The target is an ABM domain-containing protein from leotiomyceta.

Target sequence: MASLHITWHFAPEHVPTFYEALRPLHEKLVQEKECLYFNVYDIMQQPGVVRLVEIWDCDMKWMAEVQSKKDYYAPFFEATKKISLQPQNIEFMKGVGEFRFMRL

Starting nanobody (VHH), numbered sequentially along the chain like the target: EVQLVESGGGLVQAGGSLRLSCAASGSSSSVLKVGWYRQAPGKQRVVVASILLYGLISYSNSVKGRFTISRDNAKNTVYLQMNSLKPEDTAVYYCWLLGADEKDYWGQGTQVTVSS

Here is the predicted structure of the unmutated complex.
Amino acid sequence: MASLHITWHFAPEHVPTFYEALRPLHEKLVQEKECLYFNVYDIMQQPGVVRLVEIWDCDMKWMAEVQSKKDYYAPFFEATKKISLQPQNIEFMKGVGEFRFMRL
Amino acid sequence: EVQLVESGGGLVQAGGSLRLSCAASGSSSSVLKVGWYRQAPGKQRVVVASILLYGLISYSNSVKGRFTISRDNAKNTVYLQMNSLKPEDTAVYYCWLLGADEKDYWGQGTQVTVSS
């Protein structure tokens, strides 16, 4: 499974603009069968900091060669770039399977 | 496996320009990150510029506006265009790649020396 975090830093008043830009991307991503989890978080102690958490039923090779090259990403990342205080941070993560749990 | 070969380093006067190249060869074009690190004498290796997933580009604050990273996928080559060079840019520059195989690959480094 491929797991990643993306973290943005905005002026707090621009967070609604981020959500408007995210909405079309979210509509496409929830249709992707490989997308297992997609959620966005405000960081409560850091106003204007937003984190996206994704878990995919694919390997990192598929993410790099197929999923990340989908045409619907470019409008989203262009929109977030215009309001970002600094470049977004992307973390590629390897799950520790011994500790994985989800309550259904 | 991936092999990385840097070129384009050298001696240049302050205010000058250099273009570094990093040719990637071997079994994979599947890349999560690719970029440049540098190591000044007596200091730690630090990131300079990178190309991330989704084609996103990041620069360290010390090089923003002066350096430009780019990639030629047909040649499997990553470039670093370095303009307005300063003596503080003197370092060994390393090409670095994070593959989808979750392994780091490093080049041997190329020396950049900026004289005042």

All structures and effects on binding described here are computed rather than measured, and they may be mistaken.

The first design makes the change Y54A and is predicted to bind far worse than the starting nanobody. Tyr54, in CDR2, lies against the target's Ser68, Tyr73 and Phe77, all in helices, and against Ile90 on a strand. Alanine leaves only a methyl group where that ring was, and the nanobody can no longer be placed reliably. The ring probably anchors it in this largely hydrophobic patch.

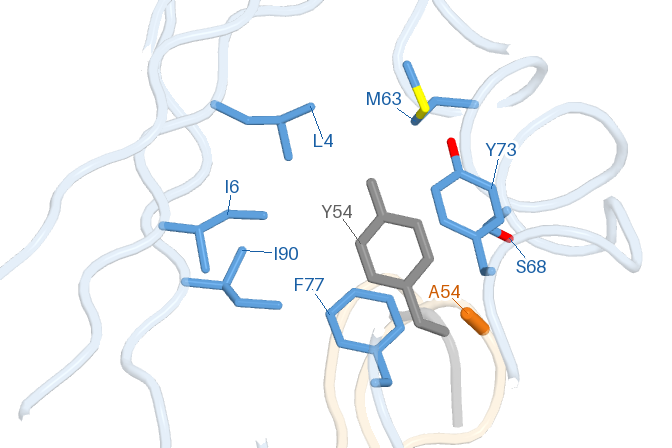
Y54A beside the target's Ser68, Tyr73, Phe77 and Ile90, with the old side chain gray, the new one orange and target residues blue. These views use one predicted model apiece and draw its polar contacts as dashes; a bond that most other predictions lack is treated as absent in the text.

With Y54W/S58Y/E102Q, predicted affinity is lower than at the start. Tryptophan keeps an aromatic ring at 54 but is bulkier, and tyrosine enlarges CDR2's Ser58, which only grazes the target's Pro87. In CDR3, glutamine removes the charge that lets Glu102 form a salt bridge with the target's Lys94. The modelled binding mode is uncertain, and the loss cannot be assigned to any one change.

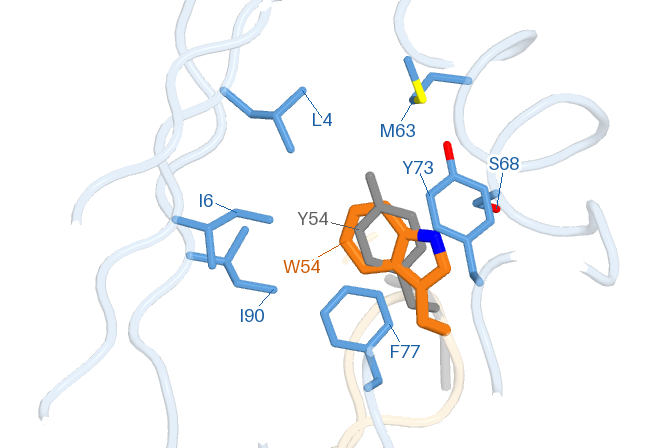
Y54W among the target's Ser68, Tyr73, Phe77 and Ile90.

L32W/L53Q/S58M is predicted to bind much worse. In the starting design, Leu32 of CDR1 rests on the target's Met60 and Phe92, while Leu53 of CDR2 meets Ala64, Ser68 and the same Phe92. Tryptophan may crowd the first site, and glutamine brings a polar amide to the mostly nonpolar second. Both explanations are tentative, since no dependable pose emerges and position 58 changes too.

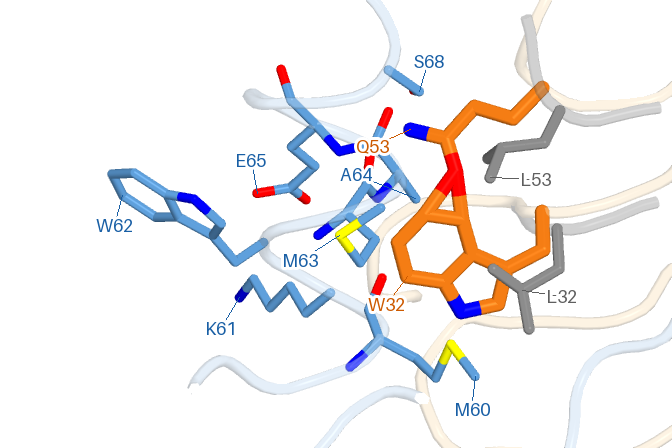
L32W and L53Q laid onto the earlier design's pose, near the target's Met60, Ala64 and Ser68.

Predicted affinity decreases sharply with Y54D/E102N. Aspartate puts a short, charged side chain where the tyrosine ring met the target's Tyr73, Phe77 and Ile90, and burying a carboxylate among such residues is usually costly. Asparagine also gives up the charge pairing with the target's Lys94. Either could contribute, and the complex has no well-defined arrangement.

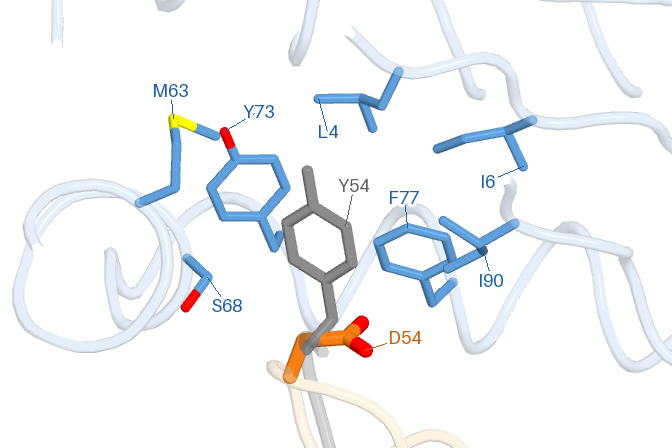
Y54D superimposed on the earlier design's pose, with the target's Ser68, Tyr73, Phe77 and Ile90.

V31D/L98N also leaves predicted affinity far lower. Val31 in CDR1 only brushes the target's Ala64, and Leu98 in CDR3 is just within reach of Phe92, so these contacts hardly explain the loss of a reliable pose. Aspartate might be repelled by the target's nearby Glu65, or the two hydrophobic residues might help hold the nanobody's loops in shape.

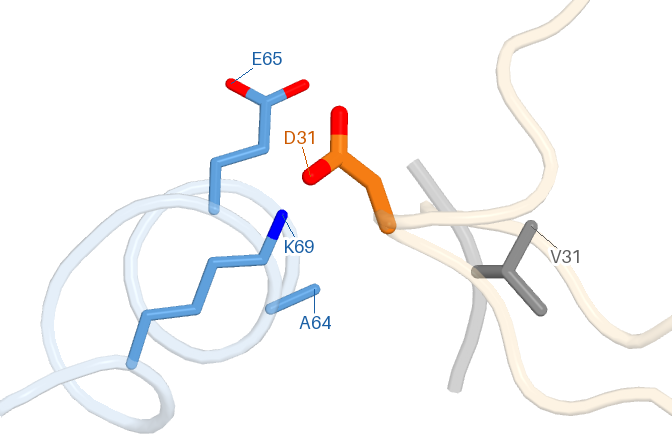
V31D laid onto the earlier design's pose, beside the target's Ala64, Glu65 and Lys69.

The design carrying S30Q/L53H/Y54R is predicted to bind far worse. Ser30 in CDR1 hydrogen-bonds to the target's Glu65, and the longer glutamine may not reproduce that geometry. Histidine and arginine make two adjacent CDR2 positions more polar, with a positive charge replacing the ring that faced the target's Phe77 and Ile90. The placement is too uncertain to show what the new side chains do.

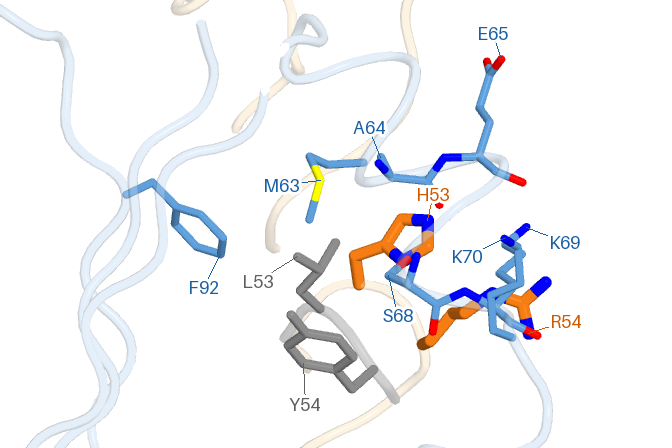
Y54R and L53H overlaid on the earlier design's pose, near the target's Ala64, Glu65, Ser68, Lys69 and Phe92.

For L52V/Y54L, predicted affinity decreases steeply. Leu52 in CDR2 has only a marginal contact with the target's Ile90, and valine shortens it. Leucine keeps position 54 hydrophobic, but lacks the flat face and reach that tyrosine offers the target's Tyr73 and Phe77. No convincing pose results, which suggests that hydrophobicity alone is not enough, although the valine may share responsibility.

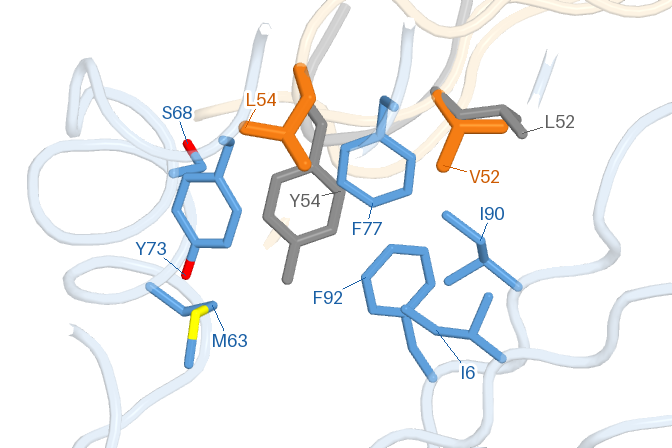
Y54L and L52V with the target's Ser68, Tyr73, Phe77, Ile90 and Phe92.

L53M/Y54M is predicted to bind much worse as well. Methionine is a fairly conservative substitute for Leu53 against the target's Ala64, Ser68 and Phe92, but at 54 it trades a rigid ring for a flexible chain. The nanobody's position becomes unclear. Given the result with alanine, losing the tyrosine is the likelier cause.

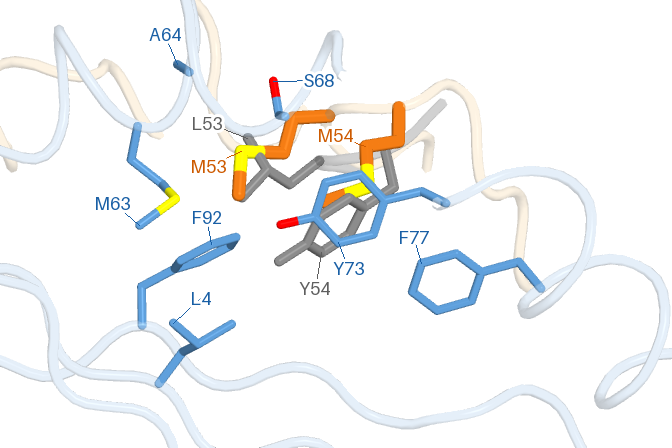
Y54M and L53M near the target's Ala64, Ser68, Tyr73, Phe77 and Phe92.

With Y54F alone, predicted affinity is lower, though the drop is smaller than with alanine. Phenylalanine retains the ring that lay against the target's Ser68, Tyr73, Phe77 and Ile90, yet its pose is still unreliable. The comparison suggests that both ring and hydroxyl contribute. No hydrogen bond is evident for Tyr54, so its contacts do not explain the hydroxyl's role.

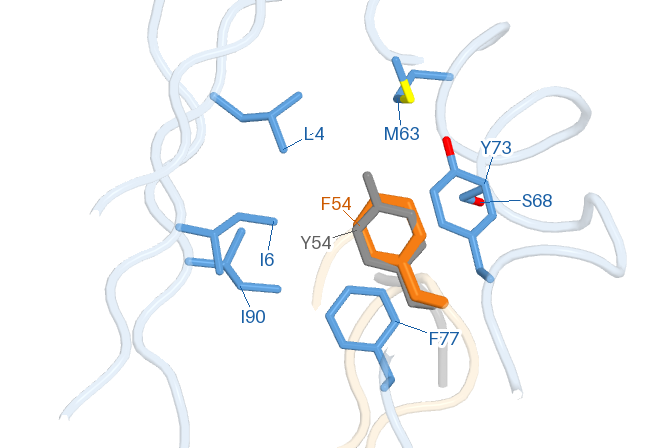
Y54F surrounded by the target's Ser68, Tyr73, Phe77 and Ile90.

L52D/L53M is predicted to bind better and becomes the running best, with both changes carried forward. Met53 keeps the leucine's contacts with the target's Ala64, Ser68 and Phe92, reaches Met63 as well, and makes backbone hydrogen bonds with Ser68 and Lys69. Its longer, unbranched chain may let CDR2 settle closer to the helix. Asp52 sits against the target's Ile90, which Leu52 only skimmed.

Elsewhere, the nanobody's Ser58 and Leu98 gain firmer contact with the target's Pro87 and Phe92, respectively, while its Lys33 stops leaning on Phe92. Neither change can take the credit alone, but the result supports the idea that L53M/Y54M suffered from losing the tyrosine.

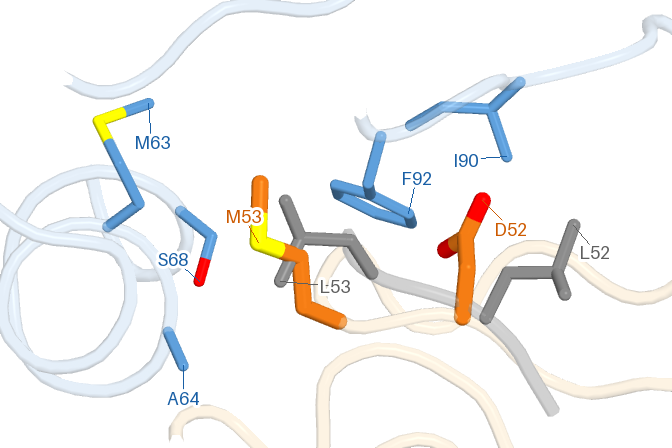
L53M and L52D with the target's Met63, Ala64, Ser68, Ile90 and Phe92.

Against this new running best, L32F/Y54I/E102W has far lower predicted affinity. Phenylalanine enlarges Leu32 where it meets the target's Met60 and Phe92, and tryptophan adds bulk at Glu102, which now lies against Met60 too. Isoleucine removes the ring at 54. The pose is poorly determined, and while the missing tyrosine could account for that, crowding around Met60 is also possible.

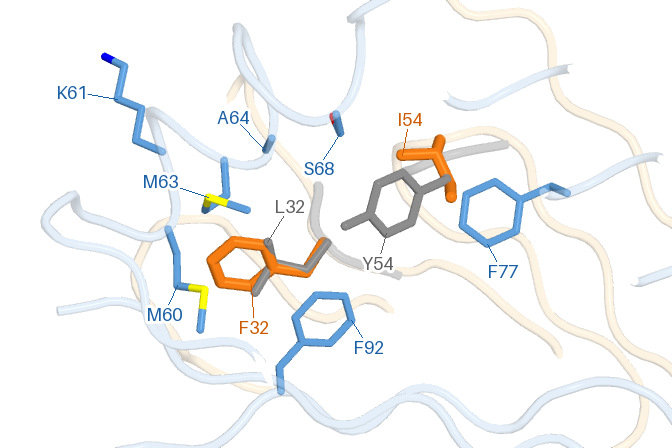
Y54I and L32F laid onto the earlier design's pose, near the target's Met60, Ser68, Phe77 and Phe92.

Predicted affinity decreases greatly with S30N/Y54M/A100E. Asparagine alters the side chain that hydrogen-bonds to the target's Glu65, and methionine again displaces Tyr54. Ala100 in CDR3 fits against the target's Met60 and Lys61, where glutamate could in principle pair with the lysine but would need more room. Without a trustworthy pose, there is no evidence of such a pairing.

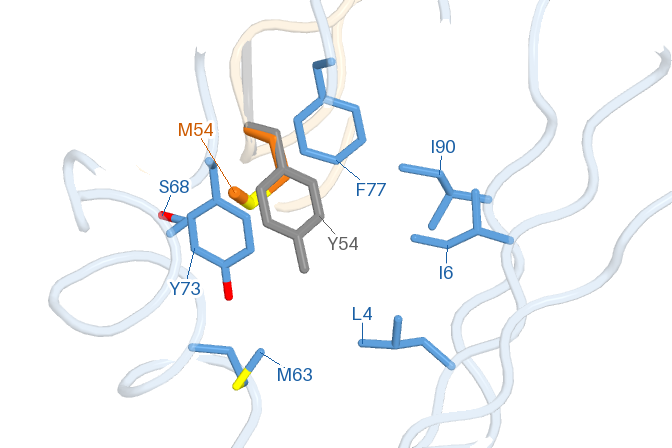
Y54M among the target's Ser68, Tyr73, Phe77 and Ile90.

The single change K33Q increases predicted affinity and is kept in the running best. Lys33, in CDR1, was hydrogen-bonded to the backbone of the target's Ile90, whereas Gln33 makes only light contact with Ile90 and Phe92. The contacts therefore do not explain the gain. One possibility is that a neutral amide is easier than a charged amine to shield from water beside this hydrophobic strand.

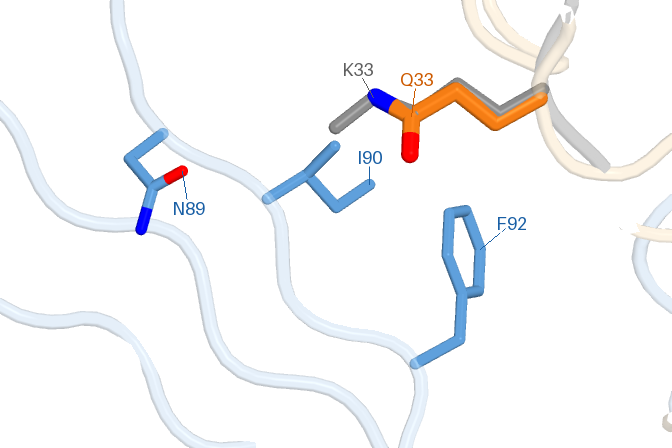
K33Q next to the target's Asn89, Ile90 and Phe92.

S30Y/Y54M is predicted to bind far worse than the running best. A large ring replaces the small serine at the target's Glu65, while the ring facing Tyr73 and Phe77 is lost, and no clear binding mode remains. Methionine at 54 has now accompanied a large loss with different partner changes, making it the natural suspect and leaving the effect of Tyr30 unresolved.

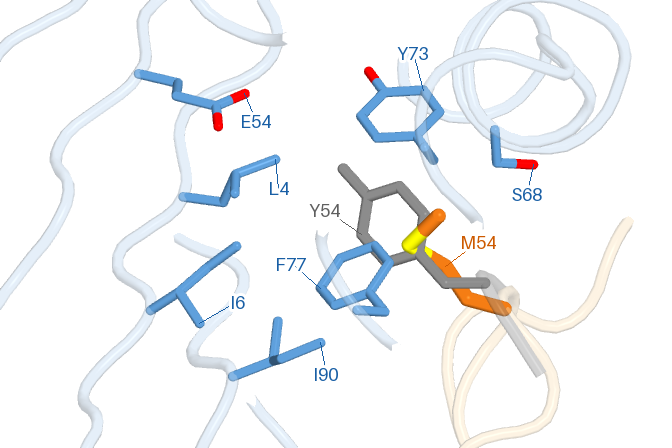
Y54M with the target's Ser68, Tyr73, Phe77 and Ile90.

With S29V/L56V/Y59H, predicted affinity is higher, and all three changes enter the running best. Val56 in CDR2 keeps the leucine's contacts with the target's Phe77 and Gln88, so a smaller hydrophobic side chain seems sufficient. His59, like the tyrosine before it, only grazes the target's Pro87, and position 29 in CDR1 has no persistent target contact either way. The nanobody's Asp52 loses its packing against Ile90. Nothing in these contacts accounts for the improvement or singles out one change.

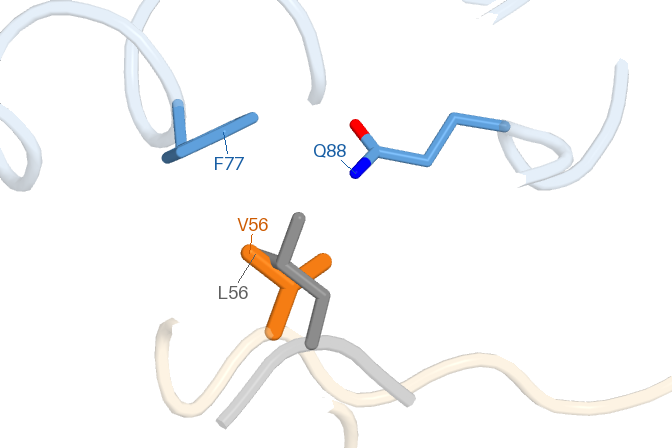
L56V beside the target's Phe77 and Gln88.

L32Q/S58F is predicted to bind much worse. Glutamine is similar to leucine in size, but presents a polar amide to the target's nonpolar Met60 and Phe92. Phenylalanine adds a ring where Ser58 lightly touches the target's Pro87 and Gln88 loop. Tyr54 is intact, yet the pose becomes doubtful, so at least one of these positions also matters.

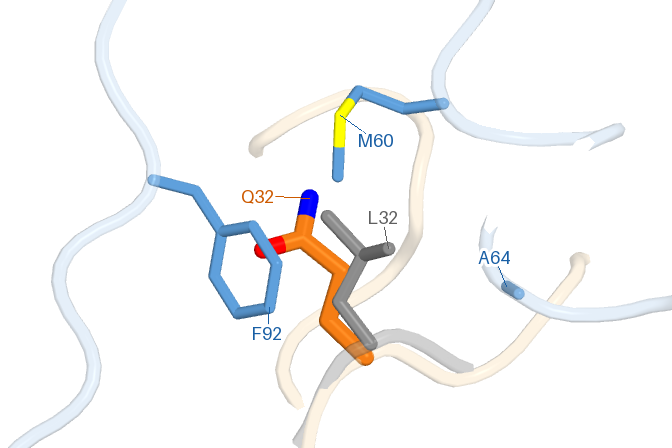
L32Q near the target's Met60, Ala64 and Phe92.

For L32A/H59V, predicted affinity is far lower, and the running best stands. Ala32 still touches the target's Phe92 but no longer reaches Met60, while Val59 keeps the same faint contact with Pro87 that histidine had. The likeliest explanation is that leucine spans the space between Met60 and Phe92 and alanine leaves a gap, although an effect of Val59 cannot be excluded.

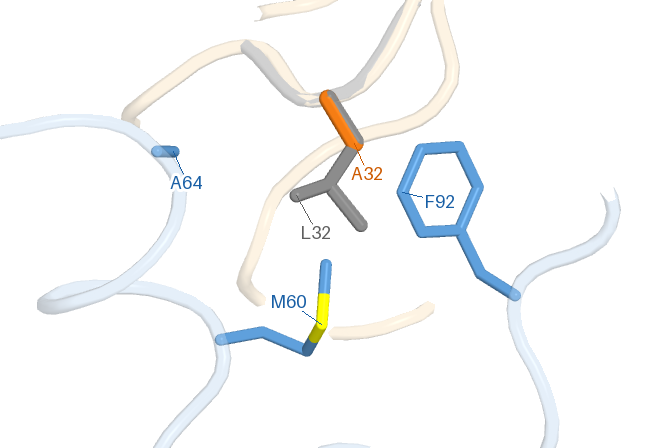
L32A with the target's Met60, Ala64 and Phe92.

The best design overall carries S29V/K33Q/L52D/L53M/L56V/Y59H. It is predicted to bind far better than the starting nanobody, and its interface is modelled with confidence.

Final sequence: EVQLVESGGGLVQAGGSLRLSCAASGSSVSVLQVGWYRQAPGKQRVVVASIDMYGVISHSNSVKGRFTISRDNAKNTVYLQMNSLKPEDTAVYYCWLLGADEKDYWGQGTQVTVSS

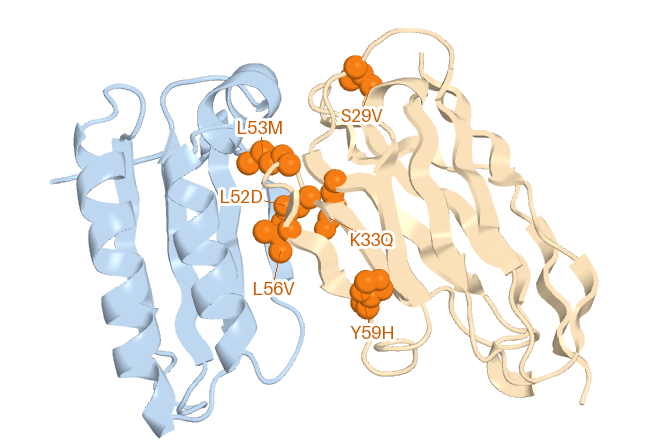
The whole final complex, with the target pale blue, the nanobody pale orange and the side chains that differ from the start as orange spheres.

The predictions favor a binder that covers the largely hydrophobic surface between this target's helices and the strand bearing Ile90 and Phe92. The clearest preference is for tyrosine at nanobody position 54, against the target's Ser68, Tyr73, Phe77 and Ile90. Every design replacing it has lower predicted affinity, even with phenylalanine. Position 32 appears to need a medium-sized aliphatic side chain, with leucine touching both Met60 and Phe92 of the target. Methionine at 53, introduced together with Asp52, fits along the target's Met63, Ala64 and Ser68 while also reaching Phe92.

Around this core, the favored design keeps Ser30 hydrogen-bonded to the target's Glu65, Val56 on Phe77 and Gln88, Leu98 on Phe92, and a small Ala100 against Met60 and Lys61. Its Glu102 rests on the target's Lys94, though without the original salt bridge. At position 33, neutral glutamine is preferred to lysine.

Above all, the predictions argue against replacing Tyr54. They also discourage smaller, polar or aromatic residues at 32, strongly polar ones at 53, bulky ones at 58, and making 31 and 98 polar, though each of these cautions comes from designs with several changes at once.